# A helical minibinder for a DUF4292 domain

The target is a DUF4292 domain-containing protein from Flavobacteriaceae: MFFISCSQKSFDSEQQLLEFLQDEVNDYKQHKTVNGVDFSLMYRPTDLLVKQEIGNSSMPLDSINMLRDKYKHYIYFNLSMSKNGQELLSAVPKNRNEFGSMVNQLVFGMHEKIHLLTQQNDTIELVDYVYPRMYGMSKTTSMMFVYPREKQKLDTKKLQFTIEDLGLQTGEVKFTIDTDKIINEPNLKF

The starting binder has this sequence: MDPFLYDFLYKQRKKDFKKAFKLLAKKLLKALKDREANKEEIEELVEYFEMMRDDIKYVFGDDDEEMKKVIEKIEKLIKEGRQ

The two are predicted to dock like this:
């Protein structure tokens, strides 16, 4: 007797996929609280990005598959940070100088503070990140980090996503990611 | 950088900025019309609006005429409310 493990999930809607990813039982989203700062890390599958690009548009399957091929070259993580239920810029700086320093750190300096490592301590180099400043309109500071999808570096069981201290007195914050979750990511039925 | 990724990130930054702008503009316009709105809340929203307006040239490369009209409307209302 043998067991067949079928780990890839397929969903009919963006909402169903988002609910699955956001349910921490599925290990696509993790959270930690350190020194009153709430950190949340969520993996974003290729089909989520494709669906968010096309929205409600009707698109031929061939065009959808072309977008899948383009997005699949990368790995996408969403990092959310919050203190007192607020954006970091709303909750942390005590004066104008600290505010300006944090703006500079968040907008321009996250490449130096965020690292993705294999179990062998090989670095997967950040391609770029997006920080949508919300100007106090959000409860979190959220960012998307984009890494190359390198098959050889995914031939490891775990990845470490690390966050150096951003002046929050947290020390290093580390998330351990099972690479099987990325390799066998959920998809959408378009 | 891969031209596909460059285009995606550029579009994402513009989309995110427009989302923030819509939320802030809606909240600020409502507060400016509400005669019972807290003055401290209005000044905080105005500070955020001014920061966002100052950032627009770094995020948004081309003019969006609809956004420009909304910005002018908000600035006019802010000036009138401070008289």

The site combines a largely hydrophobic patch of target helices and strands (Leu49, Tyr71, Tyr74, Tyr76, Val127, Met144, Val146), a strand segment from Asp128 to Val130, and a loop from Pro132 to Met137. The binder's first helix runs along all of these, while its second meets the loop around target Tyr135.

Every structure and effect described here is a prediction, and none rests on a binding measurement. Each candidate carries several replacements in the binder and is compared with the reference, the best design so far.

## The hydrophobic patch and the neighboring loop

With F8L/L23F/L45E, predicted affinity decreases sharply, and the binder cannot be placed reliably. In the reference, binder Phe8 sits among target Leu49, Tyr71, Tyr76 and Met144, while Leu23 touches target Met137 and Leu45 only grazes it. A smaller leucine may underfill the patch, although the other replacements could be equally responsible.

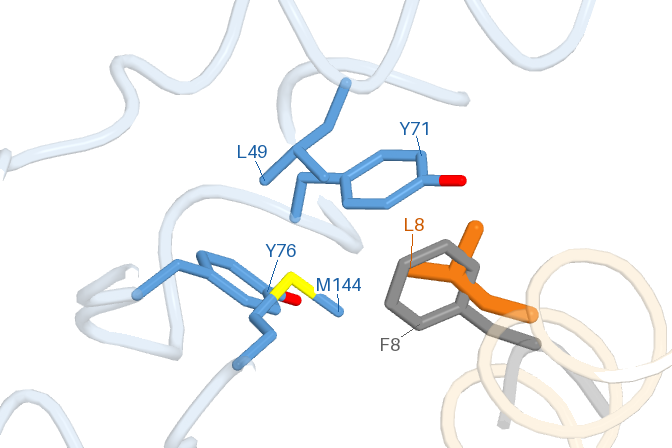
F8L beside target Leu49, Tyr71, Tyr76 and Met144, with the old side chain gray, the new one orange and target residues blue. Throughout, dashed lines are the polar contacts of just the one model drawn; the description keeps to bonds found in a majority of the models.

Predicted affinity decreases for A20F/M51L. Binder Phe20 reaches beyond alanine's partner, target Met134, to Tyr135 and Met137. However, Leu51 loses methionine's contact with target Phe99, and binder Asp55 loses its salt bridge to target Arg133. The added bulk may disturb the fit around the loop.

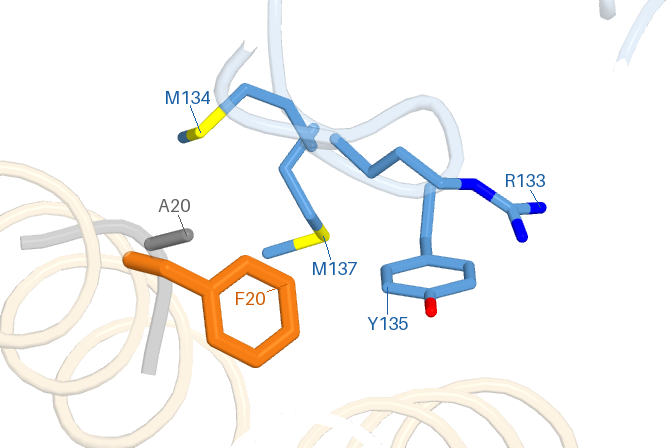
A20F with target Arg133, Met134, Tyr135 and Met137.

L9N/M52Q brings a large decrease in predicted affinity and leaves no dependable model of the complex. Binder Leu9 had rested against target Asp128 and Val130, and Met52 against target Tyr135. Polar amides probably cover these surfaces less well.

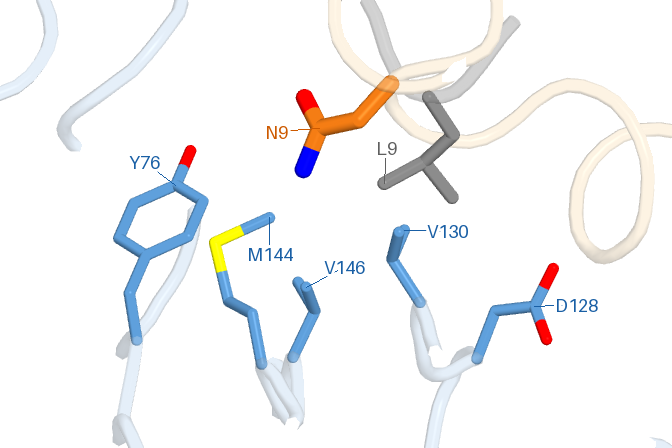
L9N, overlaid on the reference pose, with target Asp128, Val130 and Met144.

## Around target Tyr135

For M1R/L24Y/Y48H, predicted affinity increases, and this candidate becomes the reference. Binder Tyr24 keeps leucine's contact with target Met137, and both it and His48 touch target Tyr135 and hydrogen-bond to its backbone. Tyr48's hydrogen bond to target Ser90 disappears, as does binder Leu23's contact with Met137. At the N-terminus, Met1 had touched target Asp128, whereas Arg1 finds no lasting partner.

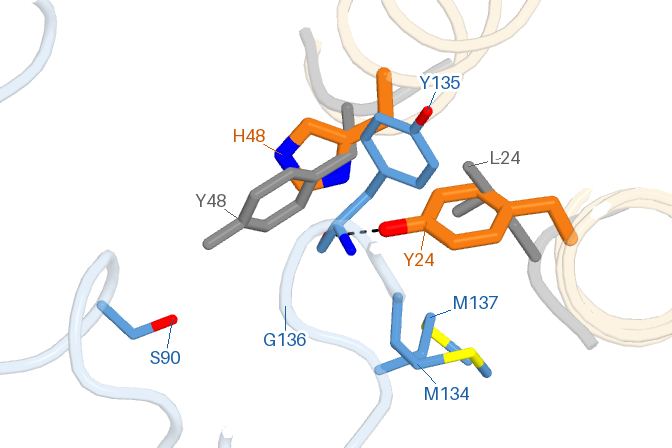
L24Y and Y48H with target Ser90, Tyr135, Gly136 and Met137.

Y24L/H48Y increases predicted affinity again and is carried forward. Both new backbone hydrogen bonds vanish, leaving binder Leu24 against target Met137 and Tyr48 against target Tyr135, while Leu23 regains Met137. Those bonds evidently were not needed for the earlier gain. The new reference differs from the start only by M1R.

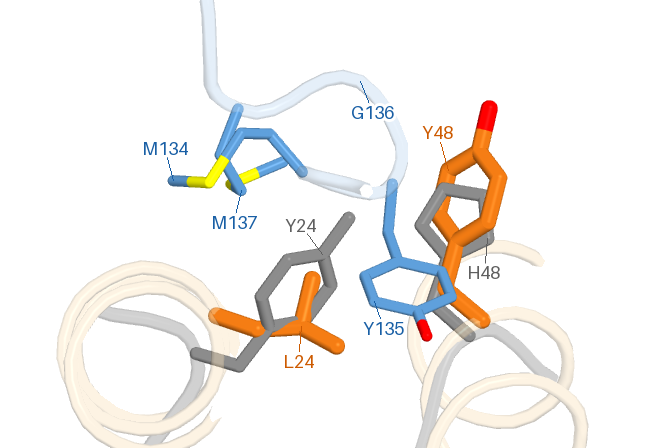
Y24L and H48Y with target Met134, Tyr135, Gly136 and Met137.

Under L9Y/L23E/Y48N, predicted affinity decreases steeply, with no trustworthy binding pose. The candidate puts a bulky ring where binder Leu9 met target Asp128 and Val130, a charge beside target Met137, and a small amide beside target Tyr135. Any of these could spoil the fit.

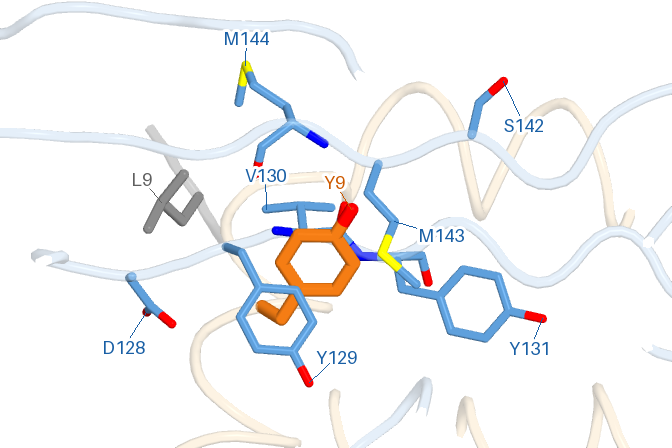
L9Y, overlaid on the reference pose, with target Asp128, Tyr129, Val130 and Met144.

K11R/M51E leaves predicted affinity essentially unchanged. Binder Arg11 forms a salt bridge with target Glu53, where lysine had no regular partner. Glu51 keeps target Tyr135 but trades Phe99 for a salt bridge with Arg133. The new charge pairs may merely offset the lost nonpolar contact.

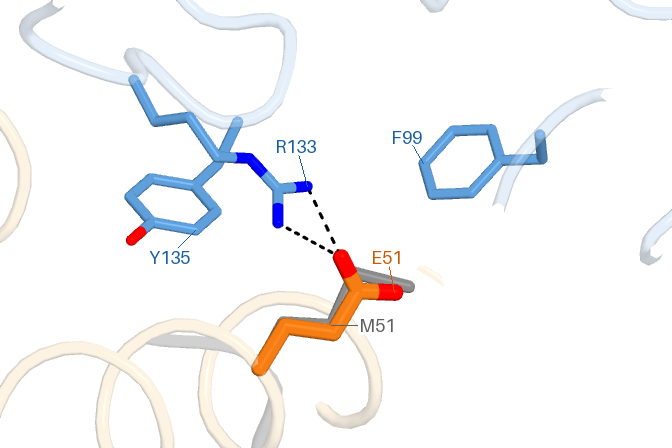
M51E with target Phe99, Arg133 and Tyr135.

The pair F17Y/Y48L decreases predicted affinity. Binder Tyr17 meets target Tyr135 more fully than phenylalanine did, and Leu48 still touches it. Yet binder Ala20 loses Tyr135 and Met51 loses target Phe99, suggesting a less snug fit around the loop.

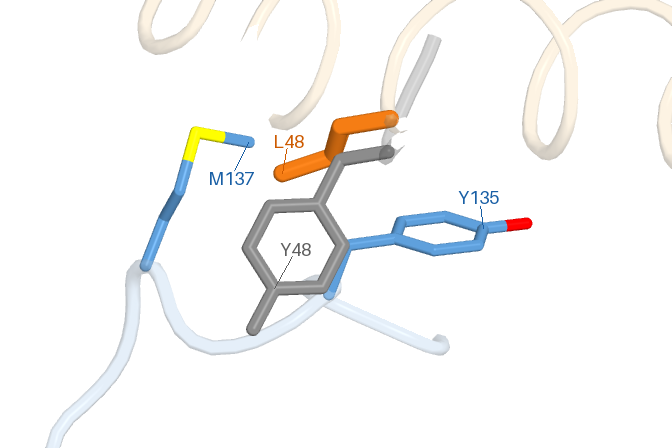
Y48L with target Tyr135 and Met137.

Predicted affinity holds about steady with Y6D/D16N/M51E. Binder position 6 stays clear of the target, Asn16 retains aspartate's contact with target Pro132, and Glu51 again exchanges target Phe99 for Arg133. Binder Arg1 now forms a salt bridge with target Asp128 and a hydrogen bond to the Val127 backbone, while Leu9 loses target Val130.

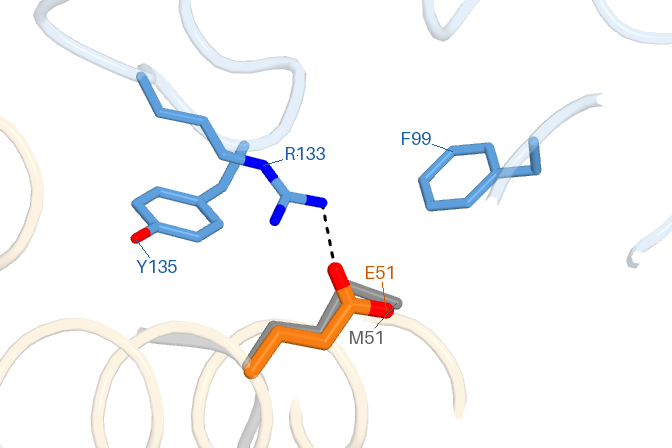
M51E with target Phe99, Arg133 and Tyr135.

## Along the first helix and its neighbors

F4T/A20Y causes a large decrease in predicted affinity, and the binder's placement becomes uncertain. Threonine removes the ring that lay against target Lys70 and Tyr71. Tyrosine may crowd target Met134 and Tyr135, where alanine fitted. Both aromatic replacements at binder position 20 thus accompany losses, though neither occurs alone.

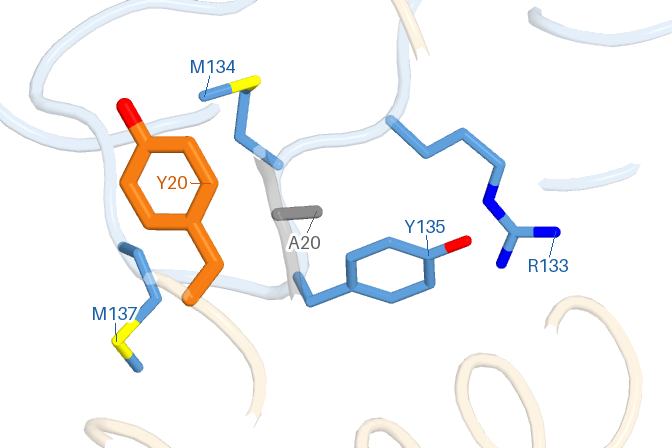
A20Y with target Arg133, Met134, Tyr135 and Met137.

With F17I/L24V/M51A, predicted affinity decreases greatly. Binder Ile17 gives up a marginal contact with target Tyr135, Val24 still touches target Met137, and Ala51 keeps Tyr135 but cannot reach Phe99. All three side chains shrink, and alanine, unlike glutamate, offers target Arg133 nothing in compensation.

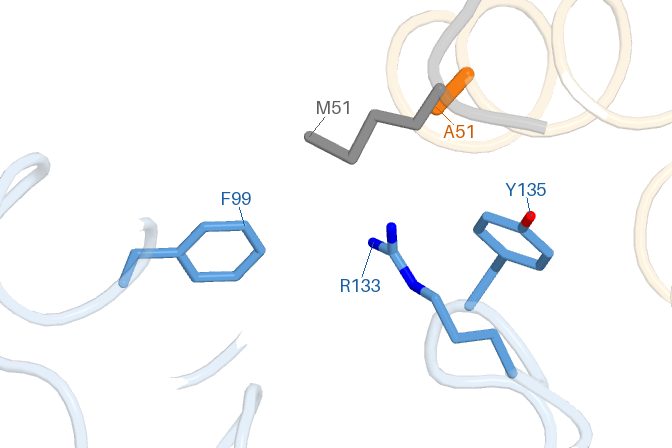
M51A with target Phe99, Arg133 and Tyr135.

F8W/F17W/K27E also decreases predicted affinity sharply. Binder Trp8 keeps phenylalanine's partners and adds a hydrogen bond to target Tyr71. Trp17 leans on target Tyr135, and Glu27, like lysine, touches Met137. Meanwhile, binder Leu9 loses target Val130 and Ala20 loses Tyr135, so the larger rings may be nudging the helix out of place.

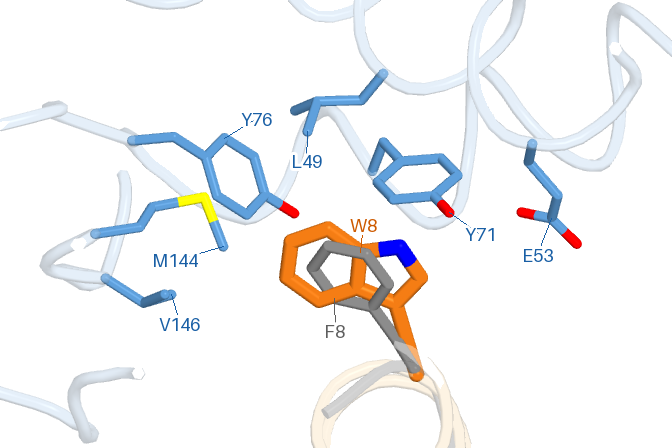
F8W with target Leu49, Tyr71, Tyr76 and Met144.

A large decrease in predicted affinity follows D16V/Y48F. Binder Val16 still meets target Pro132 and Phe48 still meets Tyr135, but Leu9 loses target Val130 and Ala20 loses Met134. Valine is poorly suited to helices, which may contribute, but the contacts do not account for so large an effect.

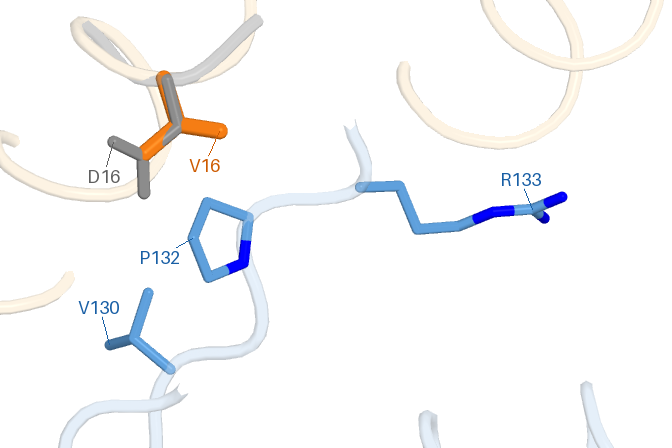
D16V with target Val130, Pro132 and Arg133.

D16N/M51Q makes little difference to predicted affinity. Binder Asn16 stays against target Pro132, while Gln51 keeps Tyr135, releases Phe99 and hydrogen-bonds to Arg133. Binder Asp2 loosens against target Tyr74. A long polar side chain at position 51 seems acceptable with or without a charge.

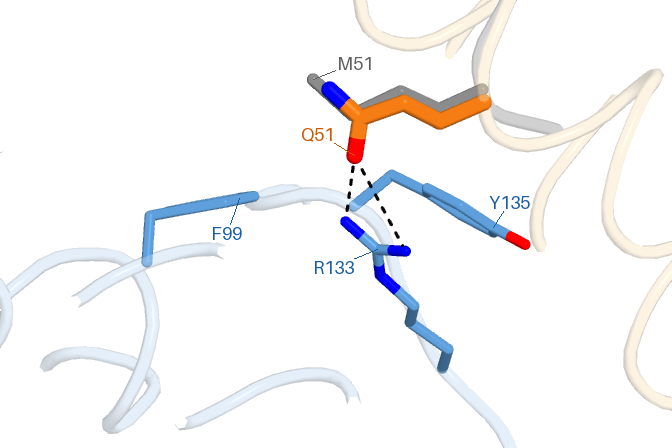
M51Q with target Phe99, Arg133 and Tyr135.

For F8P/R13Y/M52Q, predicted affinity decreases drastically, and no reliable pose emerges. Proline removes binder Phe8's ring from the hydrophobic patch and tends to break helices. Tyrosine cannot reproduce Arg13's salt bridge to target Asp128, and glutamine again replaces the methionine beside target Tyr135.

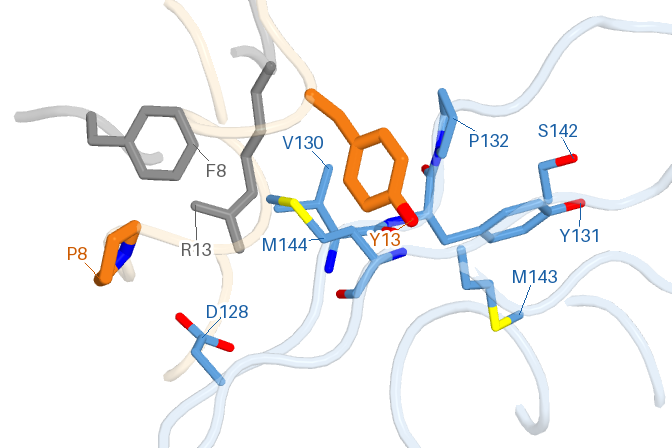
R13Y and F8P, overlaid on the reference pose, with target Asp128, Val130, Pro132 and Met144.

L5W/R13L/Y58F decreases predicted affinity by a wide margin. Binder Trp5 keeps target Val127 and reaches Asp128, but loses Tyr74 and Val146. Leu13 touches target Val130 and Pro132, forfeiting arginine's salt bridge to Asp128 and hydrogen bond to the Tyr129 backbone. Phe58 preserves the contact with target Phe108. A new salt bridge from binder Glu47 to target Arg96 apparently cannot make up the losses.

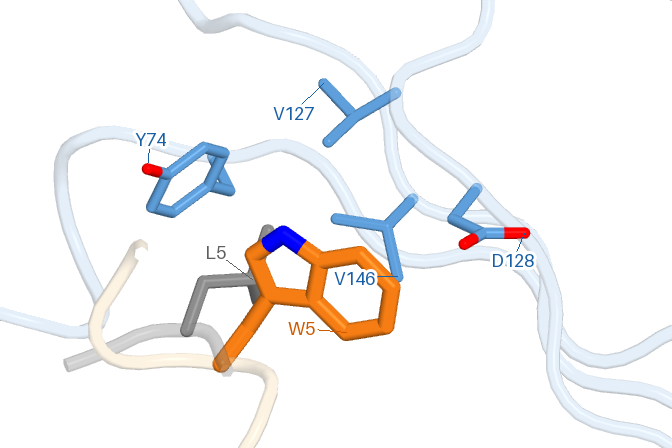
L5W with target Tyr74, Val127, Asp128 and Val146.

## The interface as a whole

The best design is the reference obtained with Y24L/H48Y: RDPFLYDFLYKQRKKDFKKAFKLLAKKLLKALKDREANKEEIEELVEYFEMMRDDIKYVFGDDDEEMKKVIEKIEKLIKEGRQ

Its interface is modelled with confidence, and its predicted affinity is far higher than that of the start. The only net replacement is M1R. Because Arg1 has no persistent target partner in this design, its contacts do not explain the gain.

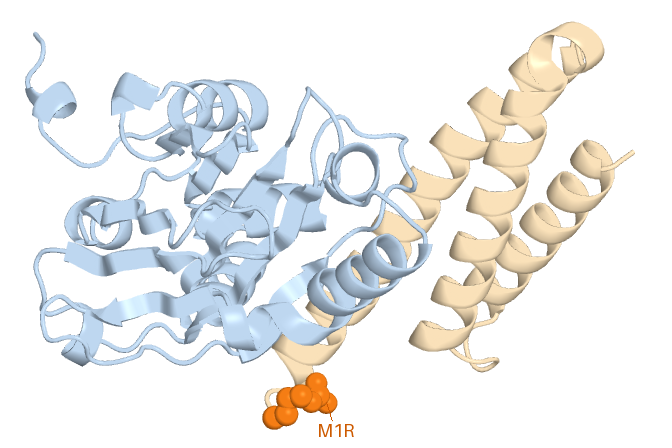
The final complex, with the target pale blue, the binder pale orange and the side chain that differs from the start as orange spheres.

The predictions favor keeping the original interface, with arginine rather than methionine at the N-terminus. Since replacements came in groups, the other preferences are inferences. Binder Phe4, Leu5 and Phe8 supply nonpolar side chains sized to the hydrophobic patch, beside Asp2's hydrogen bond to target Tyr74. Binder Leu9 and Arg13 cover target Val130, with arginine also pairing with Asp128.

At the target loop, the predictions favor a small residue at binder position 20, leucines at 23 and 24 against Met137, and binder Tyr48, Met52 and Asp55 around Tyr135, with the aspartate bridging to Arg133. Binder position 16 accepts aspartate or asparagine, and position 51 accepts methionine, glutamate or glutamine.

They argue against resizing binder residues 4, 5 and 8, putting rings at 20, making 9 or 52 polar, and removing Arg13. An extra hydrogen bond or salt bridge is a poor reason to disturb the existing fit.